# Editing an antibody Fv against a YD repeat protein

## The starting interface

The starting design was an antibody Fv whose heavy- and light-chain loops lay across the strands of a YD repeat protein from Leptotrichiaceae. No binding was measured; all structures and outcomes here came from computational prediction.

Target sequence: MSEYLSDKPKKLIIKDKNGNIKNYQEFEHNNNGDPIYYKKVENERTTVELTYEYEYDEIGRKKVTKIADLITDNITIMEYEY

Starting design: VH: QVQLQESGPGLVAPSQSLSITCTVSGFSLSLYDVNWVRQPPGKGLEWLGMIGPFDYKAYNSALKSRLSISKDNSKSQVFLKMNSLHTDDTARYYCARDQGAALDYWGQGTTLTVSS VL: DIVLTQSPASLSASVGETVTITCRASGNVDDFLAWYQQKQGKSPQLLVYYADDLEDGVPSRFSGSGSGTQYSLKINSLQPDDFGSYYCQHQYDPPFTFGGGTKLEIK

Predicted starting complex, target first:
């Protein structure tokens, strides 16, 4: 599979009643459609910022997901058994 | 059209575990946070924890060792688990959608009674 | 953990009066403060977010104000439908704690 096709949004923008942008989210996905980056901005403050890395098995199922929280520096590792 | 609905066991014995499901509709769990809040009878609101897009989580500090929040985006469900129940855990449990650092839609809540 | 202290804990007022409820935070919450109304037997409902932004559908007689560690909810010209409990909540840093609540009774 050499090309990523997605209808997933890269950005969600929320405007208040005056048209000001106080909230938005940013998303990035890999070619499998799995998220690799997430950012949330609320009232001009970045409140969430995450990166994701994956390992897949030979038939494309997730074996490992690694989540890095860029605000707290915490790392979460999820391992899957089938 | 945004809806959240809690379902749980109603009555549980002390020392056992709670499992409550929040089923949502009208919005995507991949775009919005969901929070859990409880209210003991005649008392105030107590924040329990939250889960956001792509499994970002936070928990009440005093309850953190007993709480677990997870979700299934494809089923539009959020799960609250709490271990080692005490009678003090008797409360109405709500799930609520978070937008703009505020809980804009709430479920009706489900009552948990912890009693022998 | 940031603690929110609401004042007063309870309050009686007449229809047509103006009341103010305060919420004091133990640390800066930088306007990440919301107000909720809870009527007897019902789920809470959002009134105000980001300290002073009114939720859609909430009557304009409700207003929020404040900054830093001190916030207020003001209800002008009380209506019979306004009695119930009011809660503040911050979402600056987890845990996203609530205030202890204010019970508003209409005389």
């Amino acid at each position: 599979m050499s090309e990523y096709l997605s209808d997933k949004p890269k950005k969600l923008i929320i405007k208040d009643k005056n048209g000001n942008i106080k909230n938005y989210q940013e998303f990035e996905h890999n070619n499998n459609g799995d998220p690799i980056y997430y950012k949330k901005v609320e009232n001009e403050r970045t409140t969430v910022e995450l990166t994701y890395e994956y390992e897949y098995d030979e038939i494309g199922r997730k074996k490992v997901t690694k989540i890095a929280d860029l605000i707290t520096d915490n790392i979460t590792i999820m391992e899957y058994e089938y | 059209q945004v809806q959240l609905q809690e379902s749980g066991p109603g009555l549980v014995a002390p020392s056992q575990s709670l499992s409550i499901t929040c089923t949502v509709s009208g919005f995507s769990l991949s775009l919005y946070d969901v929070n859990w809040v409880r209210q003991p009878p005649g008392k105030g609101l107590e924040w329990l924890g939250m889960i956001g897009p792509f499994d970002y989580k936070a928990y009440n500090s005093a309850l953190k060792s007993r709480l677990s929040i997870s979700k299934d985006n494809s089923k539009s469900q959020v799960f609250l688990k709490m271990n080692s129940l005490h009678t003090d855990d008797t409360a109405r449990y709500y799930c609520a959608r978070d937008q703009g650092a505020a809980l804009d839609y709430w479920g009706q809540g489900t009552t948990l009674t912890v009693s022998s | 953990d940031i603690v929110l202290t609401q004042s007063p804990a309870s309050l009686s007022a007449s229809v047509g009066e103006t009341v103010t409820i305060t919420c004091r935070a133990s640390g800066n919450v930088d306007d990440f403060l919301a107000w909720y109304q809870q009527k007897q037997g019902k789920s809470p409902q959002l009134l105000v977010y980001y300290a002073d932004d009114l939720e859609d559908g909430v009557p304009s007689r409700f207003s929020g104000s404040g900054s830093g560690t001190q916030y207020s909810l003001k209800i002008n010209s009380l209506q019979p439908d306004d009695f119930g409990s009011y809660y503040c909540q911050h979402q600056y840093d987890p845990p996203f704690t609530f205030g202890g609540g204010t019970k508003l009774e209409i005389k």

Binder residues carry the prefix H: or L: and are numbered sequentially along each chain. Residues without a prefix belong to the target.

The heavy chain covered a largely hydrophobic surface. H:L31 lay against L12 and F27, H:P53 against Y38, H:F54 among F27, P35, Y38 and Y52, and H:Y56 over V48 and L50. H:D33 formed a salt bridge with K40. The light chain met more polar ground: L:F32 rested on E42, N43, R45 and T47, L:Y50 hydrogen-bonded to N23, and L:D53 and L:D93 paired with K22 and R45, respectively.

Each step edited the best design so far, called the reference, and was compared with it.

## CDR-L1 and the heavy-chain loops

Step 1. With L:F32→Y in CDR-L1 and L:Q91→R in CDR-L3, the binder was predicted to bind about as tightly as before. The pose shifted. The tyrosine lay on K22 and N43, giving up E42, R45 and T47, while the arginine only grazed N43. New contacts, including a backbone hydrogen bond from H:G100 to N23, may have offset losses such as that between H:A101 and E42. The starting design remained the reference.

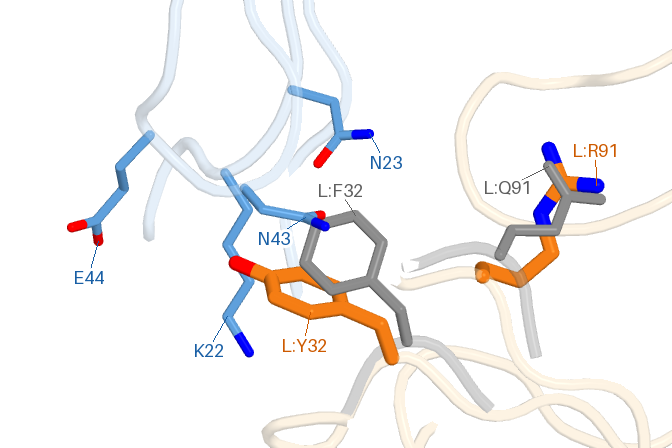
L:F32→Y and L:Q91→R near K22, N23, N43 and E44, with the old binder laid onto the new pose, old side chains gray, new ones orange and target residues blue. Each close-up shows one of several predicted models, with close polar atoms joined by dashes; a bond that most other predictions lack is treated as absent in the text.

Step 2. The binder was altered by H:D33→Y in CDR-H1, H:P53→W in CDR-H2 and L:F32→Y. Its predicted grip loosened, and no reliable pose emerged. Tyrosine could not replace the aspartate's charge pairing with K40, and tryptophan may have crowded Y38, but the edits could not be judged separately. All were dropped.

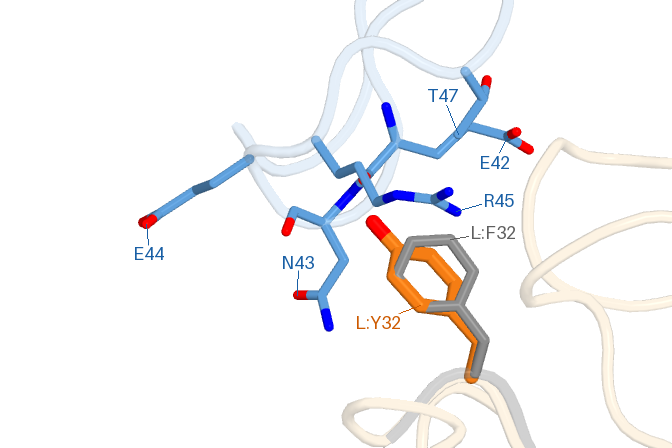
L:F32→Y near E42, N43, R45 and T47, with the variant laid onto the earlier pose.

Step 3. Bearing H:L31→M, H:Q99→W in CDR-H3 and L:F32→K, the binder was expected to bind less strongly. Its placement was uncertain, leaving the new contacts unknown. The edits had disturbed packing on L12 and F27, on I14, and around N43, and the lysine may have put a positive charge near R45. None was kept.

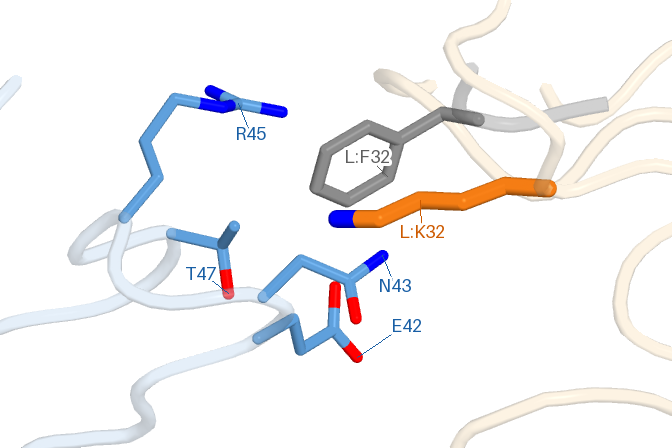
L:F32→K beside E42, N43, R45 and T47.

Step 4. The pair H:P53→V and L:F32→D worsened predicted binding and was discarded. Again the pose was unresolved. Valine lacks the backbone constraint of the proline against Y38, and aspartate replaced a broad ring with a small negative group near E42; either could have been costly.

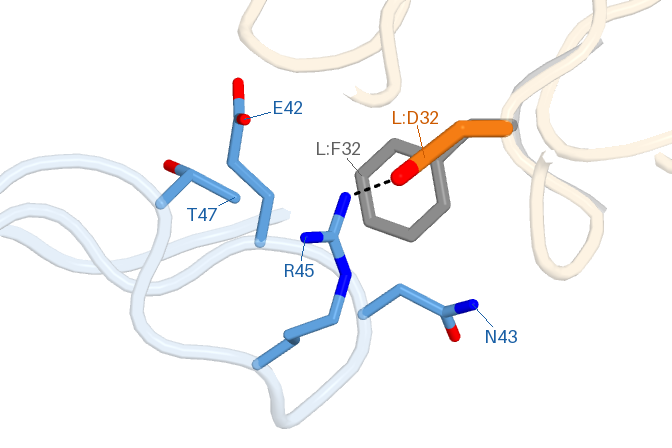
L:F32→D beside E42, N43, R45 and T47.

Step 5. Following L:D30→H in CDR-L1, predicted binding was essentially unaltered. The aspartate had no lasting contact, and the histidine merely brushed N43, suggesting that neither contributed much in this setting. H:Q99 gained a hydrogen bond to K22 without evident benefit, and the reference stood.

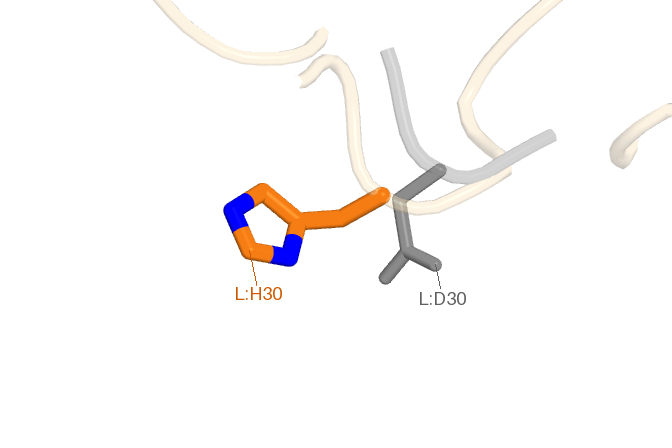
L:D30→H, with no target residue close enough to be drawn.

Step 6. Once H:D33→E and H:P53→F were introduced, the binder was computed to bind more loosely, with no dependable pose. Glutamate preserved the charge facing K40 but lengthened its reach, while phenylalanine added bulk at Y38. Both edits were rejected. Every replacement of H:P53 had accompanied a predicted loss, although never as the sole edit.

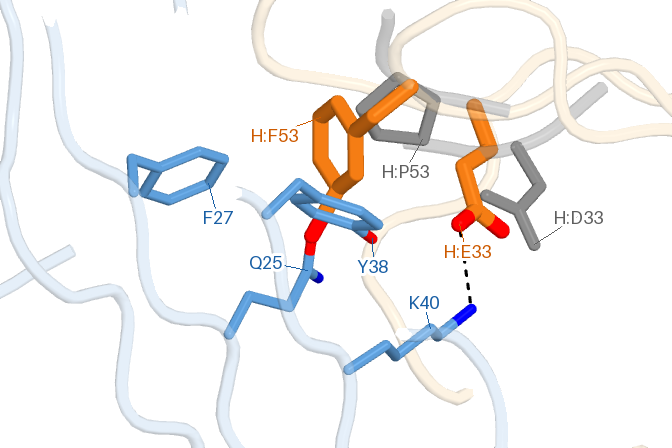
H:P53→F and H:D33→E near Q25, F27, Y38 and K40.

## CDR-L3 and CDR-H3

Step 7. The binder was altered by L:D93→T in CDR-L3, and its modelled grip tightened. The aspartate's salt bridge with R45 disappeared, and threonine made no regular contact. R45 instead left L:Y92 and settled against L:D30, forming a new salt bridge. Removing one acidic partner apparently freed the arginine to pair more favorably with another. This variant became the reference.

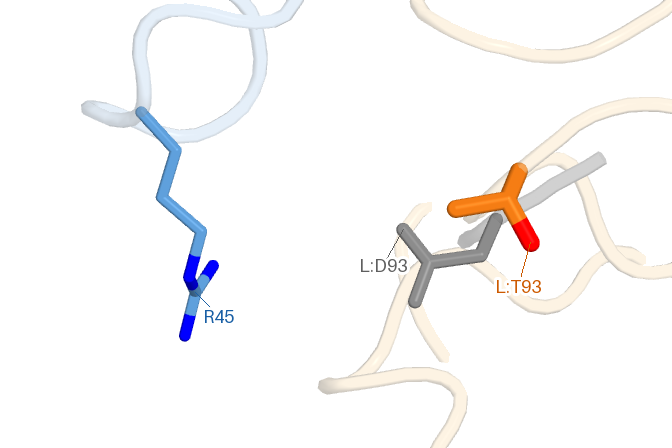
L:D93→T near R45.

Step 8. Bearing H:A101→M in CDR-H3, the binder was predicted to bind much less strongly. The alanine had hydrogen-bonded to E42 through its backbone, and the variant could not be placed with confidence. A loop approaching that closely probably had little room for a long side chain. Alanine was retained.

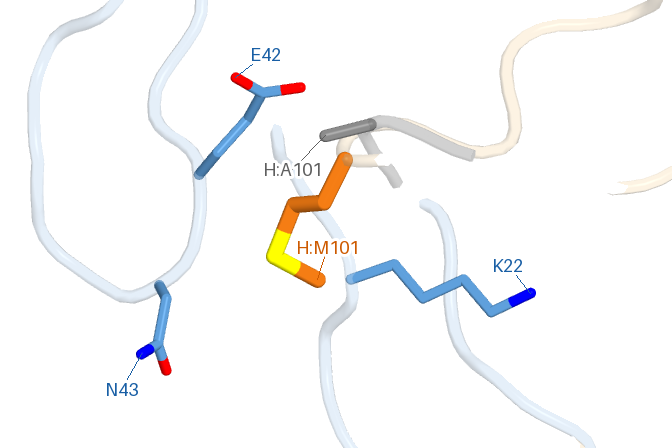
H:A101→M near K22, E42 and N43.

Step 9. The CDR-L3 pair L:Y92→W and L:T93→R improved predicted binding. Neither old residue had been in steady contact with the target. Tryptophan now lay against R45, while arginine lightly touched T47 and I71. An indole offers a broad face to an arginine side chain, which may explain the gain, though neither edit was tested alone. Both entered the reference.

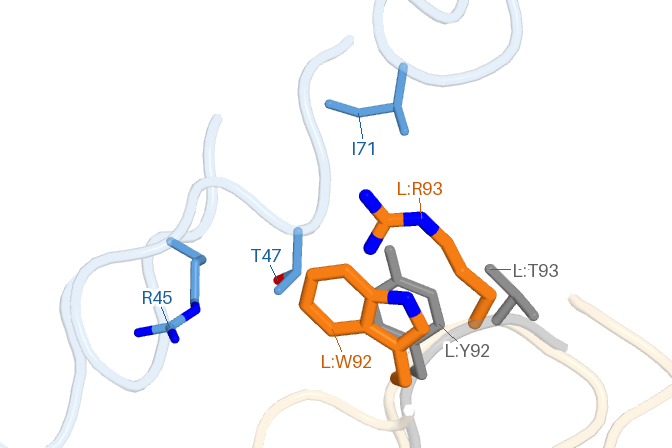
L:Y92→W and L:T93→R near R45, T47 and I71.

## The light chain opposite E42 and N43

Step 10. Following L:F32→L, predicted binding was sharply reduced and the pose became uncertain. Leucine kept the hydrophobic character but was smaller than the ring that had spanned E42, N43, R45 and T47. In these surroundings that coverage seemed to matter, and phenylalanine stayed.

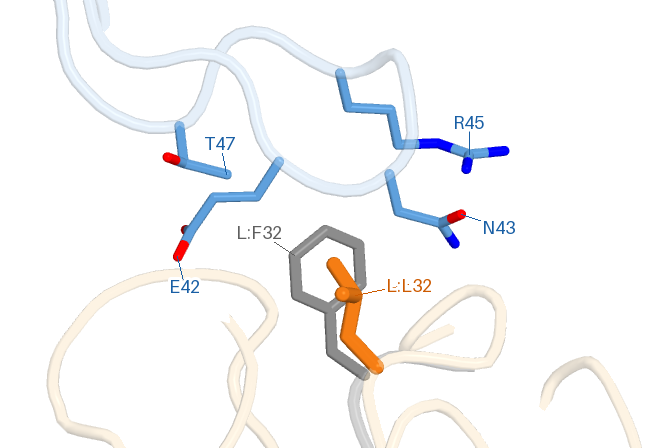
L:F32→L beside E42, N43, R45 and T47.

Step 11. With L:F32→R, the binder was expected to bind far more loosely. Arginine might in principle have paired with E42, but it also risked repelling R45 and sacrificed the ring's packing. No trustworthy pose was available to test these explanations, and the edit was dropped.

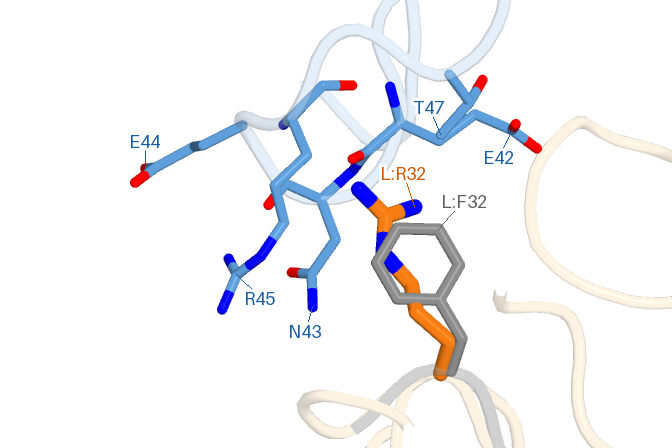
L:F32→R near E42, N43, R45 and T47, with the variant laid onto the earlier pose.

Step 12. The binder was altered by L:Y50→S in CDR-L2, which loosened its computed grip. In the reference, the tyrosine lay against K22, E42 and N43 and hydrogen-bonded to the backbones of K22 and N43. Serine only skimmed N43, its hydroxyl presumably too close to its own backbone to reach those partners. The reference was unchanged.

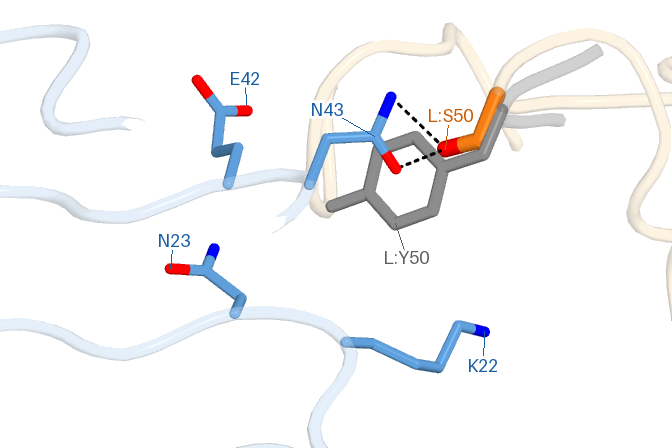
L:Y50→S near K22, N23, E42 and N43.

Step 13. Bearing L:Y50→H, the binder was predicted to bind much less strongly. Histidine still rested on N43 but lost the other packing and the hydrogen bonds. With the serine result, this suggested that the site needed tyrosine's ring and reach together, so tyrosine was kept. The contacts did not explain why histidine fared worse than serine.

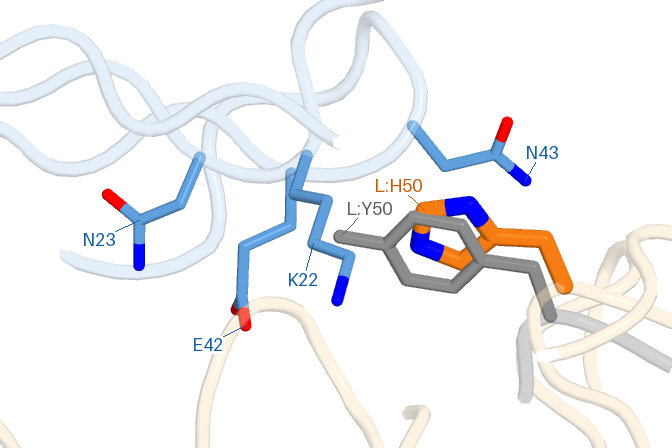
L:Y50→H near K22, N23, E42 and N43.

## CDR-H2, CDR-L1 and CDR-H3

Step 14. Combining H:F54→P in CDR-H2 with L:F32→L greatly worsened predicted binding and left no credible pose. H:F54 had been lying among F27, H29, P35, Y38 and Y52, so aromatic packing was removed from both chains. Because the leucine alone had already been costly, the proline's effect was unclear. The pair was set aside.

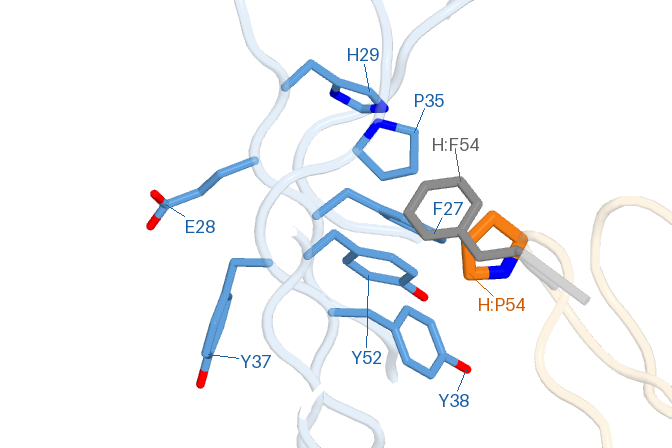
H:F54→P near F27, H29, P35, Y38 and Y52.

Step 15. Following H:F54→P, L:D30→E and L:F32→L together, predicted binding was enhanced. Proline kept contact with P35, Y38 and Y52, and leucine with E42. Glutamate preserved the packing and salt bridge with R45 and added a hydrogen bond involving the backbone. L:D31 also paired with R45, H:A101 closed against E42, and L:Y50 exchanged its hydrogen bond to N43 for one to N23.

Only L:D30→E distinguished this variant from the previous one, so it accounted for the reversal in this background. Its longer reach plausibly secured R45 well enough for the smaller residues to be accommodated. All three edits passed into the reference.

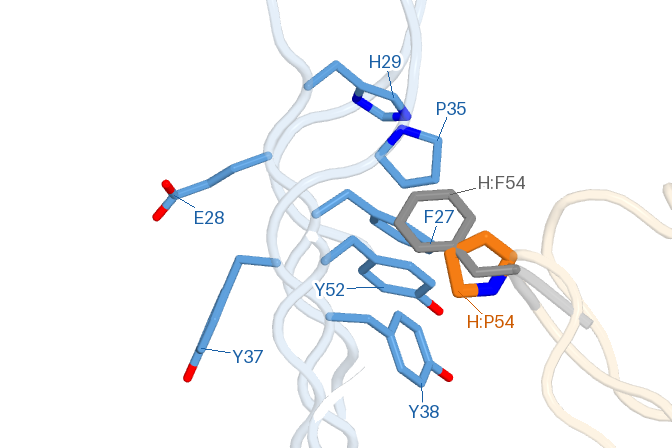
H:F54→P near F27, H29, P35, Y38 and Y52.

Step 16. Once H:S30→G in CDR-H1, L:D31→E in CDR-L1 and L:D56→V in CDR-L2 were made, the binder was computed to bind far more loosely. Its position on the target was doubtful. H:S30 and L:D56 had only brushed F27 and K17, respectively, whereas L:D31 had a salt bridge with R45. Lengthening that acid may have upset the pairing, but the other edits could also have contributed. None was carried forward.

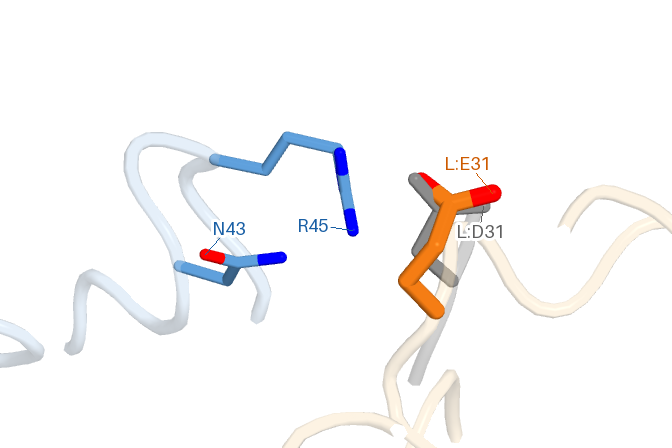
L:D31→E near N43 and R45.

Step 17. The binder was altered by H:D98→G in CDR-H3, and its predicted grip tightened. The aspartate had sat close to the similarly charged E42, whereas glycine made no persistent contact. Relief of repulsion was the likeliest explanation, though added loop flexibility may have helped. This variant became the reference.

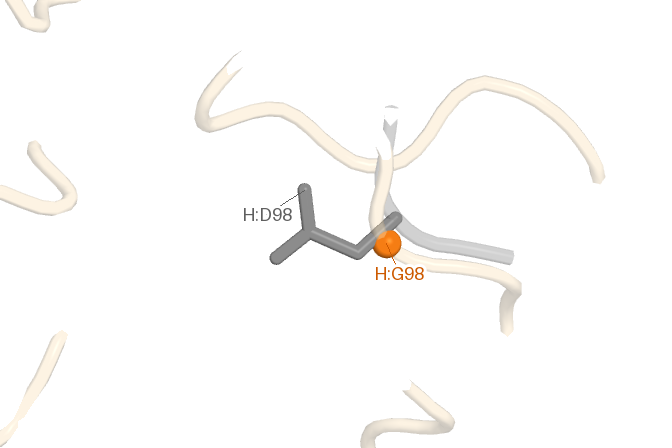
H:D98→G, with no target residue close enough to be drawn.

Step 18. Bearing H:S30→T and L:L32→N, the binder was expected to bind much less strongly. Threonine grazed F27 just as serine had. Asparagine traded leucine's packing on E42 for glancing contacts with E42, N43 and T47. L:Y50 regained its bond to N43, but H:Q99 lost hydrogen bonds to K22 and N23, and L:D31 lost its salt bridge. The lost nonpolar packing was the more plausible cause, though it was not isolated. Both edits were discarded.

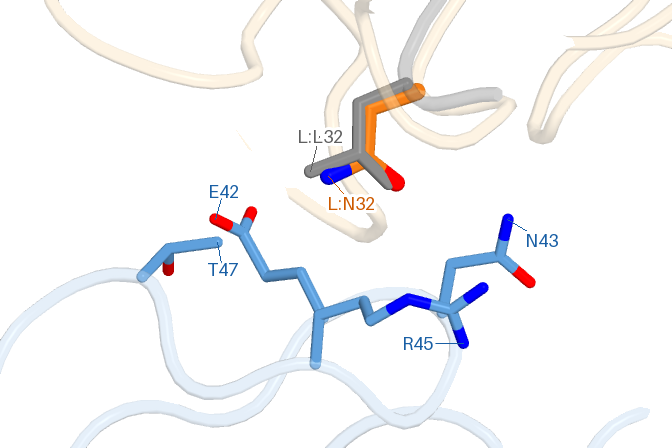
L:L32→N beside E42, N43, R45 and T47.

## The whole interface

The best design came from step 17. It carried H:F54→P, H:D98→G, L:D30→E, L:F32→L, L:Y92→W and L:D93→R, and was predicted to bind far better than the start, with a confidently modelled interface.

Final design: VH: QVQLQESGPGLVAPSQSLSITCTVSGFSLSLYDVNWVRQPPGKGLEWLGMIGPPDYKAYNSALKSRLSISKDNSKSQVFLKMNSLHTDDTARYYCARGQGAALDYWGQGTTLTVSS VL: DIVLTQSPASLSASVGETVTITCRASGNVEDLLAWYQQKQGKSPQLLVYYADDLEDGVPSRFSGSGSGTQYSLKINSLQPDDFGSYYCQHQWRPPFTFGGGTKLEIK

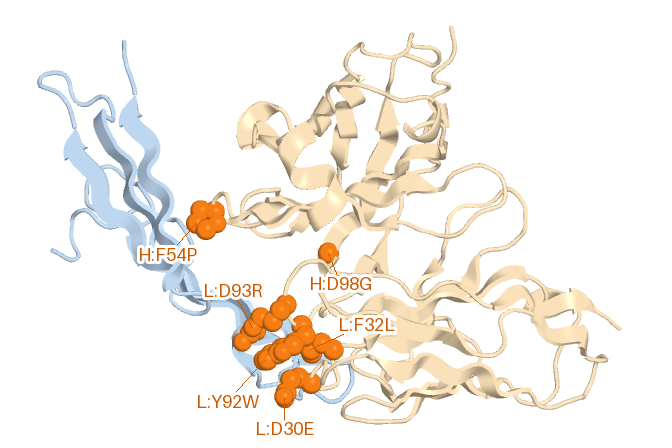
The final complex, with the target pale blue, the binder pale orange and side chains that differ from the start shown as orange spheres.

On the target's hydrophobic surface, the predictions favored nonpolar packing: H:L31 on L12 and F27, H:P53 and H:P54 around Y38, and H:Y56 on V48 and L50, with H:D33 pairing with K40 alongside. Support here came mainly from persistent contacts and combined edits.

Around K22, N23, E42 and N43, they favored tyrosine at L:50, a hydrogen-bonding glutamine at H:99, a small residue at H:101 and no acid at H:98. L:32 was best served by a hydrophobic side chain, with leucine succeeding only alongside L:E30 and H:P54. For R45, they favored acids in CDR-L1, namely L:E30 and L:D31, with L:W92 against the arginine and L:R93 reaching I71.

The predictions argued for avoiding bulk at H:53 and H:101, shorter side chains at L:50, charged or small polar residues at L:32, an acid at L:93 competing for R45, and negative charge beside E42.